Interviewer: The target is a PAS fold-3 domain-containing protein, or possibly one domain of it: MNRVLNIRKVGFYCWDITNDRFYLDEICAEFFGISLKQAMQGISIFQMLEKVDIDHRNRVIETALLTLKAASFYDQEYAVRRSDGSILWVRTLGRYLVDEENIPFKRLGTMEEISPPDLRH

The starting binder is an antibody Fv, numbered sequentially along each chain: VH: EVQLVQSGAEVKKPGSSVKVSCKASGYGFDINAFSWVRQAPGQGLEWMGVIRVVFDYTNYAQKFQGRVTITADESTSTAYMELSSLRSEDTAVYYCARAEFMSVTQLAYWGQGTLVTVSS VL: NFMLTQPHSVSESPGKTVTISCTRSSGSIGDGYVQWYQQRPGSAPTTVIYEDTRRPSGVPDRFSGSIDSSSNSASLTISGLKTEDEADYYCQSRDYSTKKIVFGGGTKLTVL

Modelled complex:
Amino acid sequence: MNRVLNIRKVGFYCWDITNDRFYLDEICAEFFGISLKQAMQGISIFQMLEKVDIDHRNRVIETALLTLKAASFYDQEYAVRRSDGSILWVRTLGRYLVDEENIPFKRLGTMEEISPPDLRH
Amino acid sequence: EVQLVQSGAEVKKPGSSVKVSCKASGYGFDINAFSWVRQAPGQGLEWMGVIRVVFDYTNYAQKFQGRVTITADESTSTAYMELSSLRSEDTAVYYCARAEFMSVTQLAYWGQGTLVTVSS
Amino acid sequence: NFMLTQPHSVSESPGKTVTISCTRSSGSIGDGYVQWYQQRPGSAPTTVIYEDTRRPSGVPDRFSGSIDSSSNSASLTISGLKTEDEADYYCQSRDYSTKKIVFGGGTKLTVL
Repeated sequence: MNRVLNIRKVGFYCWDITNDRFYLDEICAEFFGISLKQAMQGISIFQMLEKVDIDHRNRVIETALLTLKAASFYDQEYAVRRSDGSILWVRTLGRYLVDEENIPFKRLGTMEEISPPDLRH
Repeated sequence: EVQLVQSGAEVKKPGSSVKVSCKASGYGFDINAFSWVRQAPGQGLEWMGVIRVVFDYTNYAQKFQGRVTITADESTSTAYMELSSLRSEDTAVYYCARAEFMSVTQLAYWGQGTLVTVSS
Repeated sequence: NFMLTQPHSVSESPGKTVTISCTRSSGSIGDGYVQWYQQRPGSAPTTVIYEDTRRPSGVPDRFSGSIDSSSNSASLTISGLKTEDEADYYCQSRDYSTKKIVFGGGTKLTVL
């Protein structure tokens, strides 16, 4: 008898900061409602932010800037508004790679779907 | 919508300095990179340097190293380029330009240009 | 840094196709993205191709970009030439080792 594995959907992404291109695997692309073609070609941080719920954008932008300045671990939870009107909550984790001048040039990490914040009603 | 509005034309004497401003509209000034590009009359585009605002990082073309200083003021969303020890060969239109957001590889938006004339 | 070499001028008749080359002197053309800018007299440059082959919104599909690894060059192709295409065209890339932007010398396109 095989045990049932309760595996959460976890996708992988790479942000090429030098060229401002997010590359998303199929799982991450699904979270954002982005075609696989767009995900493979890469999309800008602005195009990613447009998918983020407007009430969360300022916090997501500010955290991106703070973590870029410090090259610190990225950990943010936010809602994604997809083109069909559906809302999906994601948690995005990432670590920066820095060059010889300590300037971040990539962020590598994961995204996973999470439950909406605890509003039990 | 991104707009880059530069300061007006200037006439300078040899040996002096010029400081050109570039006011950026739109959000995300801190995540942007701003390049300065000049064009002498009848000549091509010449890259002078870049500032990556979030990192306070500058990189200058070798030709201008020691004479150019590029800065940014986040409170006014304005980038600056200062060129010192001016000579007649520095007569050109000076453009500010920025990439899409974090990119440093393309120059998606350009200011209107600032004519700097260096004459004795 | 490497150099990007363009022809000084090209000309072609309305309705025809022109190709402007951009040859990289050292290292591989594929090591960095190539952009193409159009500049009309008295105006700032505008992007017609970025990241080798991509068009910004509003640029007609008769503008196309390509990379040729064997000649170590990029090309801008403009089909269905119109008189308003008469302009200077610049290629541009970035030297990743020095982090510096490099422009080609520019090509004057005349539409006869």

Where do they meet?

Designer: All structures and binding changes here come from a computational model judging predicted interfaces, not from measurement. CDR-H1 and CDR-H2 cover a hydrophobic, helical patch of the target that includes F46, L65 and L68. CDR-H3 reaches that patch and runs along target residues I17 to D20. At the edges, VL E51 forms a salt bridge with target R21, and VL K99 pairs with target D99 and E101.

Interviewer: The first trial combines VH M102Y in CDR-H3 with VL Y96H and K99N in CDR-L3. What happens?

Designer: Predicted affinity falls sharply. In the parent, meaning the best design so far, VH M102 lies against target W15, I17, D20 and L68, VL Y96 touches target T18, and VL K99 makes its salt bridges. The variant cannot be placed reliably, so its contacts are unknown. A bulky tyrosine or the lost positive charge could be responsible, but this trial cannot separate the substitutions.

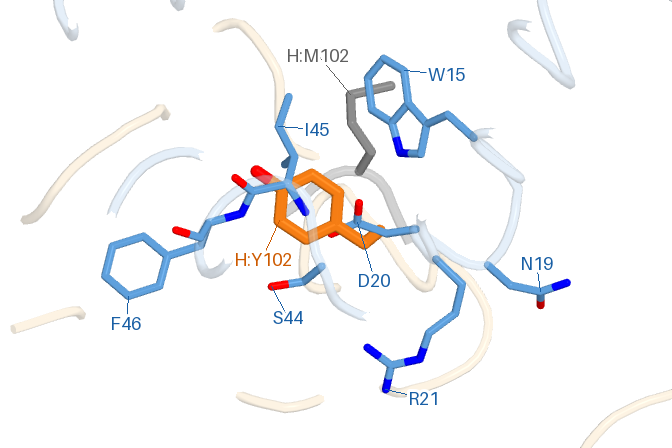
VH M102Y is laid onto the parent's pose near target W15, D20 and F46, with the old side chain gray, the new one orange and target residues blue. Here and below, any dashes link polar atoms that lie close in one sampled model; the text counts only contacts that most of the models share.

Interviewer: What about VL Y33T in CDR-L1?

Designer: It ranks about the same, so the parent stays. Tyrosine rests against target N19, whereas the shorter threonine only grazes it, and VH F101 also loses contact with target S44. Neither contact seems to contribute much.

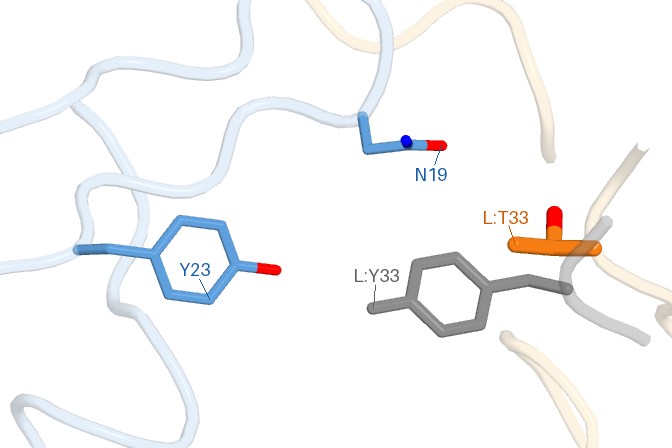
VL Y33T is shown beside target N19 and Y23.

Interviewer: And VH F101G in CDR-H3?

Designer: Predicted affinity rises greatly, and this becomes the parent. Phenylalanine lies against target S44, I45 and F46, while glycine only brushes D20 and F46. Meanwhile, VH I31 gains contact with target F46 and I61. Removing the ring may let CDR-H1 settle onto the hydrophobic patch, or glycine may ease the loop's backbone. A side chain can touch the target and still be a liability.

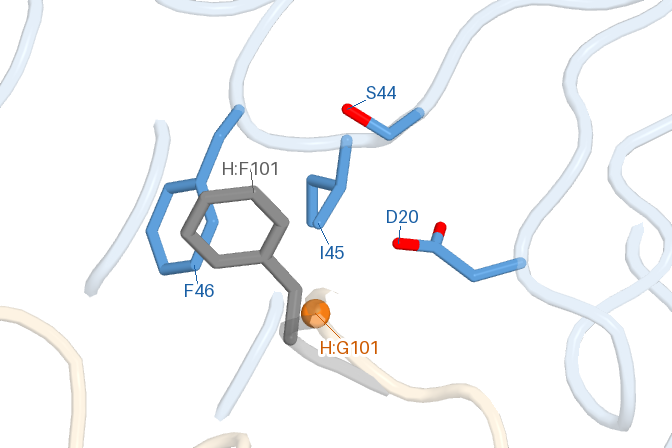
VH F101G is shown with target D20, S44, I45 and F46.

Interviewer: How do VH I31L, VH Q106R and VL R54K fare together?

Designer: Predicted affinity is essentially unchanged, and none is kept. In CDR-H1, leucine retains target F46 and L65 and trades I61 for I45, while VH Y27 gains target R57. The new CDR-H3 arginine puts a positive charge near target R21, where glutamine has no stable contact. In CDR-L2, lysine remains near that same like charge and loses the contacts with target Q41. These effects may be small, or may cancel.

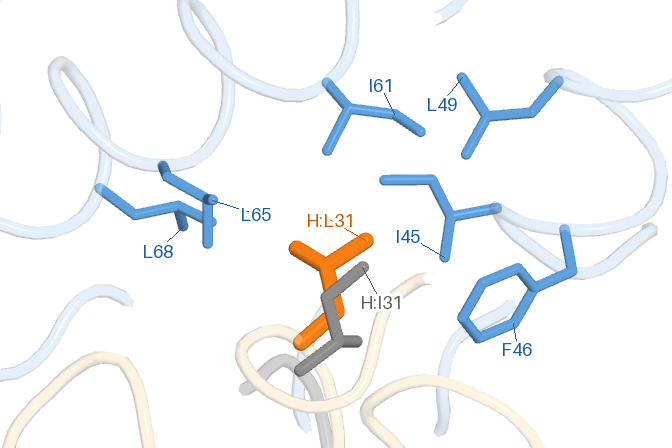
VH I31L is shown among target I45, F46, I61 and L65.

Interviewer: What does VL K99H do in CDR-L3?

Designer: It is predicted to weaken binding greatly. Lysine's salt bridges with target D99 and E101 give way to a hydrogen bond with target E100. Histidine is shorter and mostly uncharged at neutral pH, so it probably complements this acidic loop poorly. Losing that lysine may also account for part of the first trial's result.

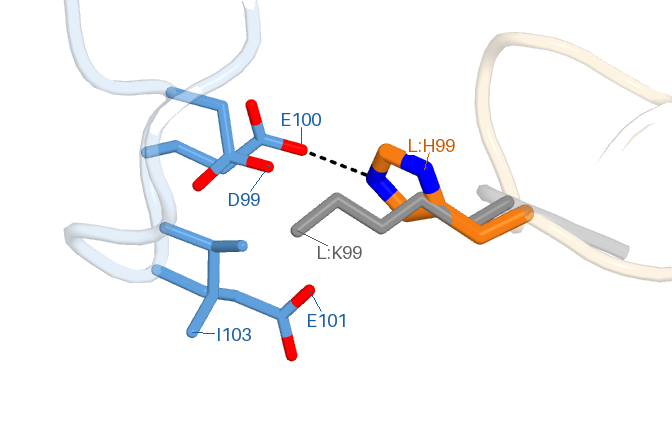
VL K99H is shown beside target D99, E100 and E101.

Interviewer: What about VH T105S in CDR-H3?

Designer: The ranking holds level, and threonine stays. Serine preserves the hydrogen bond to target N19 but gives up packing against target T18. Both side chains carry a hydroxyl, so threonine's extra methyl group appears dispensable.

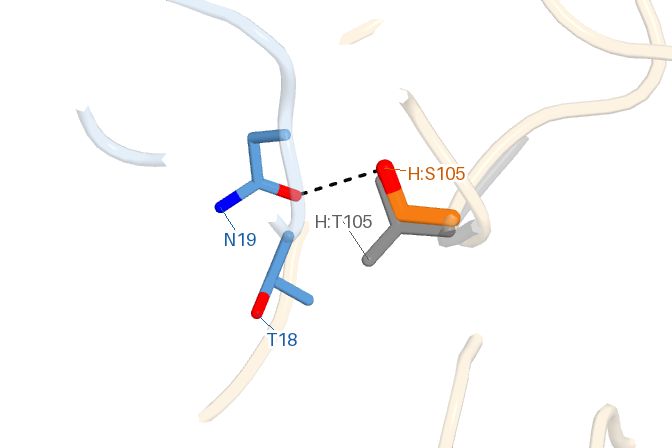
VH T105S is shown with target T18 and N19.

Interviewer: Suppose VH Y57R, VH T105D and VL Y96D come together?

Designer: That variant ranks far worse. In CDR-H2, arginine replaces tyrosine's hydrogen bond and packing with target E101 by a salt bridge, and still touches I103. VH D105 loses threonine's contacts with target T18 and N19, while VL position 96 has no lasting contact in either this parent or the variant. Elsewhere, VH I31 loses target F46, and VH M102 loses its packing and backbone hydrogen bond with target D20. Disturbing CDR-H3 may outweigh the new salt bridge, though no single substitution can be blamed.

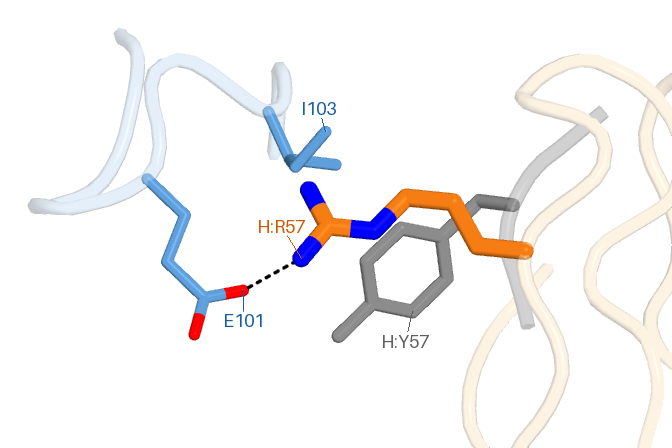
VH Y57R is shown beside target E101 and I103.

Interviewer: How does VH V54F in CDR-H2 fare?

Designer: Predicted affinity decreases. Phenylalanine keeps valine's contacts with target L65 and K69, adding L68 and a backbone hydrogen bond with K69. VL Y33 also gains a hydrogen bond to target Y23. However, VH D30 loses target L65 and VH I31 loses target I61. The larger ring may make its contacts at the expense of CDR-H1's fit.

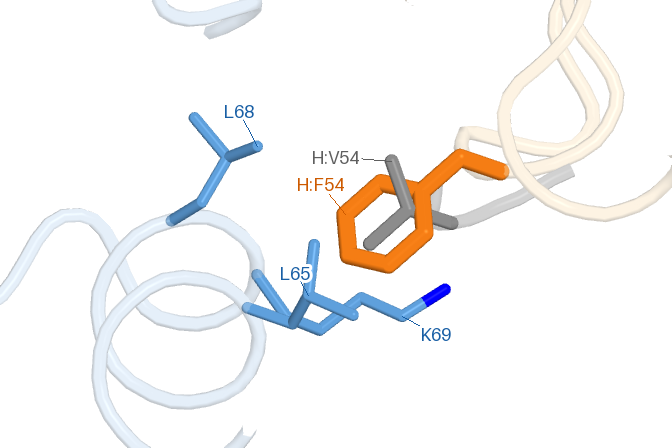
VH V54F is shown with target L65, L68 and K69.

Interviewer: And VL Y33F?

Designer: There is no appreciable change in predicted affinity, so tyrosine remains. Phenylalanine still meets target N19 and also touches R21. Taken with the threonine variant, this suggests that neither tyrosine's hydroxyl nor its ring is essential here.

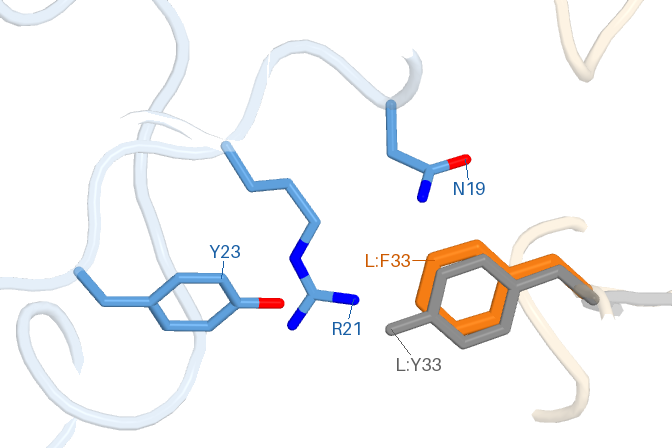
VL Y33F is shown near target N19, R21 and Y23.

Interviewer: What comes of VH R52F, V54L and V104Q?

Designer: Predicted affinity falls steeply. In the parent's CDR-H2, R52 only skims target I17, I103 and P104, and V54 meets target L65 and K69. In CDR-H3, V104 lies against target T18, their backbones joined by a hydrogen bond. The variant has no dependable placement, so contacts cannot explain the result. Extra bulk at VH 54 would fit the phenylalanine trial, but either other substitution could matter.

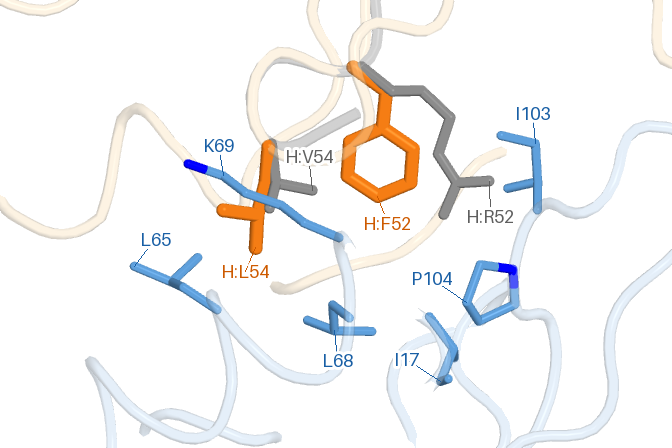
VH V54L and R52F are laid onto the parent's pose near target I17, L65, K69 and I103.

Interviewer: And the combination of VH R52K, Y57P and G101N?

Designer: It ranks much worse. Again the bound arrangement is uncertain. Proline cannot reproduce tyrosine's side-chain hydrogen bond to target E101, and it constrains the backbone. Asparagine restores a side chain near target D20 and F46, while lysine replaces an arginine that makes only glancing contact. Changed loop shapes are a plausible cause, but that is inference.

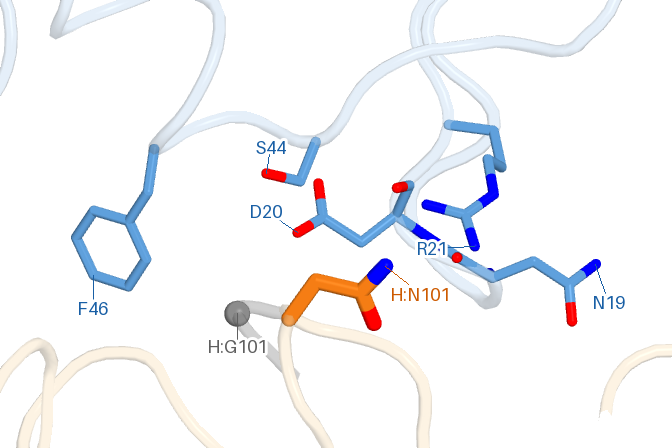
VH G101N is laid onto the parent's pose near target D20, S44 and F46.

Interviewer: What does VH I31F do in CDR-H1?

Designer: It is predicted to strengthen binding and is carried forward alongside VH G101. Isoleucine touches target F46, I61 and L65. Phenylalanine keeps those and extends to L49, A64 and L68. The broad ring probably fills this hydrophobic surface more completely, whereas the earlier leucine, no larger than isoleucine, merely shifts the contacts.

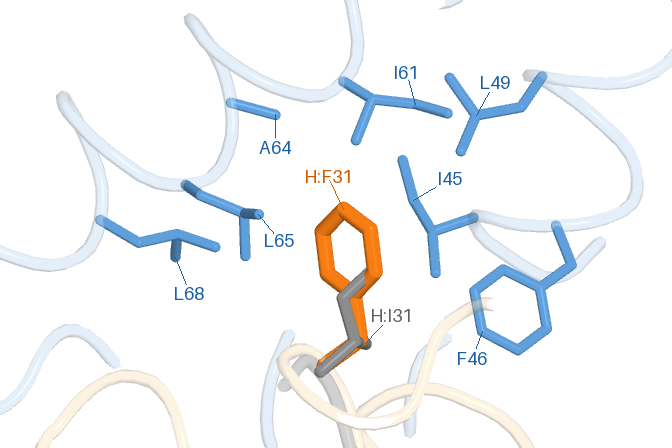
VH I31F is shown among target F46, L49, I61, A64, L65 and L68.

Interviewer: How about VH Y57H in CDR-H2?

Designer: It ranks level with the new parent and is not adopted. Histidine retains the hydrogen bond to target E101 and the contact with I103, losing only the packing against E101. A smaller polar ring seems sufficient.

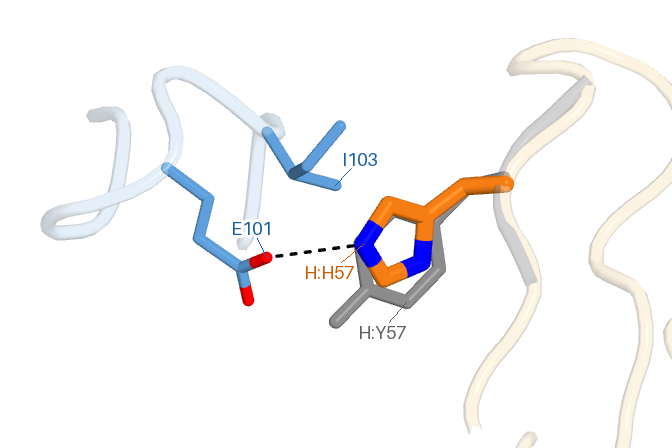
VH Y57H is shown with target E101 and I103.

Interviewer: What happens with VH M102L in CDR-H3?

Designer: Predicted affinity hardly moves, so methionine stays. Leucine touches the same target residues, W15, I17, D20 and L68, and keeps the backbone hydrogen bond to D20. VH V54 gains target L68 while VH F31 loses target L49. It looks like an even exchange of similar hydrophobic side chains.

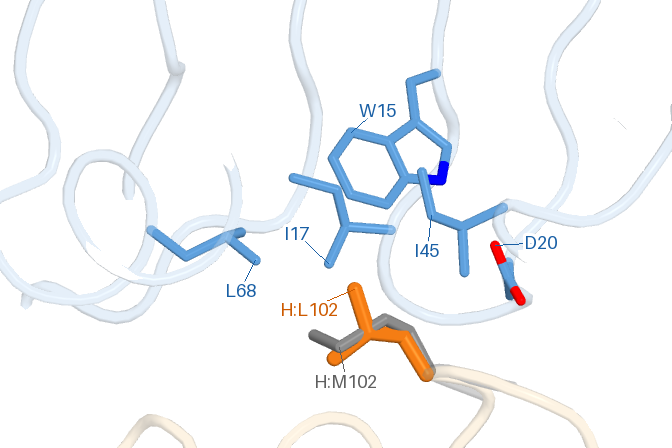
VH M102L is shown among target W15, I17, D20 and L68.

Interviewer: And VH M102A?

Designer: This also ranks about the same, leaving the parent in place. Alanine gives up target W15, I17 and L68, yet keeps the packing and backbone hydrogen bond with D20. VH Y27 gains target I61, and VH F31 trades target L49 for I45. The backbone interaction may matter more than side-chain size, or CDR-H1 may compensate.

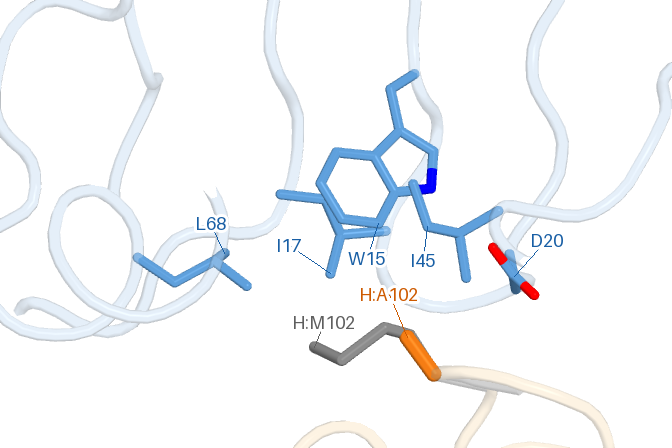
VH M102A is shown with target W15, I17, D20 and L68.

Interviewer: What about VH D30G, N32L and A99G together?

Designer: Predicted affinity increases, and all three enter the parent. In CDR-H1, glycine nearly gives up aspartate's contact with target L65, while leucine rests against target F46, which asparagine scarcely reaches. VH position 99 in CDR-H3 makes no stable contact either way. Relative to the preceding parent, VH Y27 gains packing with target F46 and L49 and a hydrogen bond to E50. Added hydrophobic contact and backbone freedom may help the loop settle, but the credit belongs to the group.

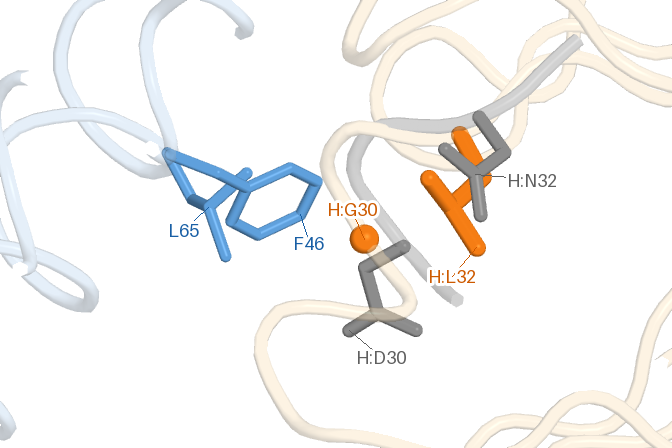
VH D30G and N32L are shown with target F46 and L65.

Interviewer: How does VL R54K fare alone?

Designer: Predicted affinity stays about level, and arginine is retained. Lysine loses the packing against target R21 and the hydrogen bond to the backbone of target Q41, which suggests that those add little. Both residues put a positive charge near R21, so this does not test relieving that repulsion.

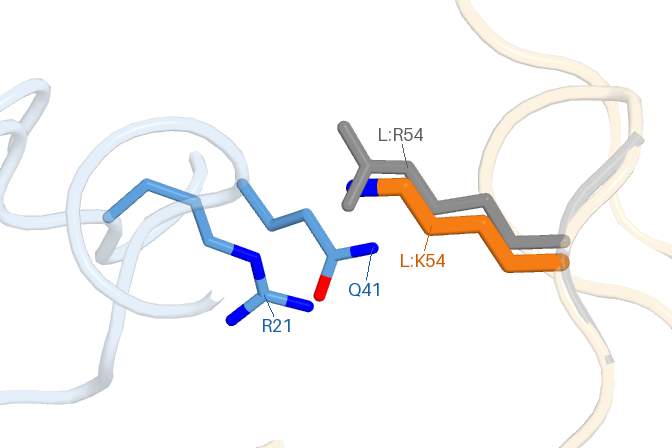
VL R54K is shown beside target R21 and Q41.

Interviewer: Which design ranks best overall?

Designer: The one carrying VH D30G, I31F, N32L, A99G and F101G. It ranks far better than the start, and its interface is predicted with confidence: VH: EVQLVQSGAEVKKPGSSVKVSCKASGYGFGFLAFSWVRQAPGQGLEWMGVIRVVFDYTNYAQKFQGRVTITADESTSTAYMELSSLRSEDTAVYYCARGEGMSVTQLAYWGQGTLVTVSS VL: NFMLTQPHSVSESPGKTVTISCTRSSGSIGDGYVQWYQQRPGSAPTTVIYEDTRRPSGVPDRFSGSIDSSSNSASLTISGLKTEDEADYYCQSRDYSTKKIVFGGGTKLTVL

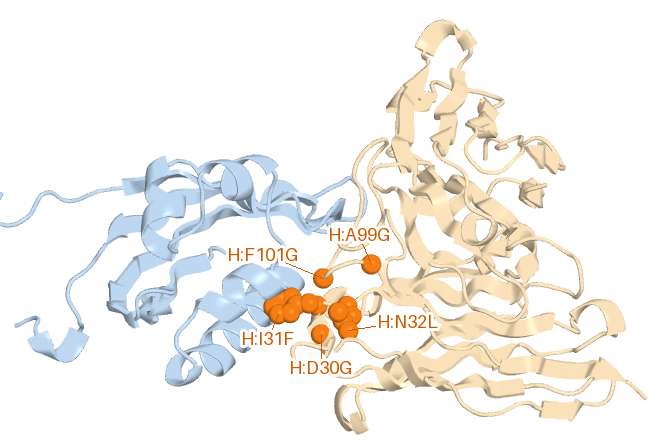
The whole final complex is shown with the target pale blue, the binder pale orange and side chains that differ from the start as orange spheres.

Interviewer: So what does this target want from a binder?

Designer: The predictions favor hydrophobic coverage of the target helices around F46, I61 and L65, with phenylalanine at VH 31, flanked in the best design by VH Y27 and L32. They prefer glycine to phenylalanine at VH 101, and a compact valine at VH 54. At the target's acidic loop they favor lysine at VL 99 and accept either hydrogen-bonding ring, tyrosine or histidine, at VH 57. The best design also keeps CDR-H3's hydrogen bonds to target T18, N19 and D20, with a small hydroxyl side chain at VH 105.

VH 102 tolerates leucine or alanine, and VL 33 tolerates threonine or phenylalanine. The predictions argue against removing the charge at VL 99, or adding bulk at VH 54 or 101 that may keep CDR-H1 from settling onto the helices.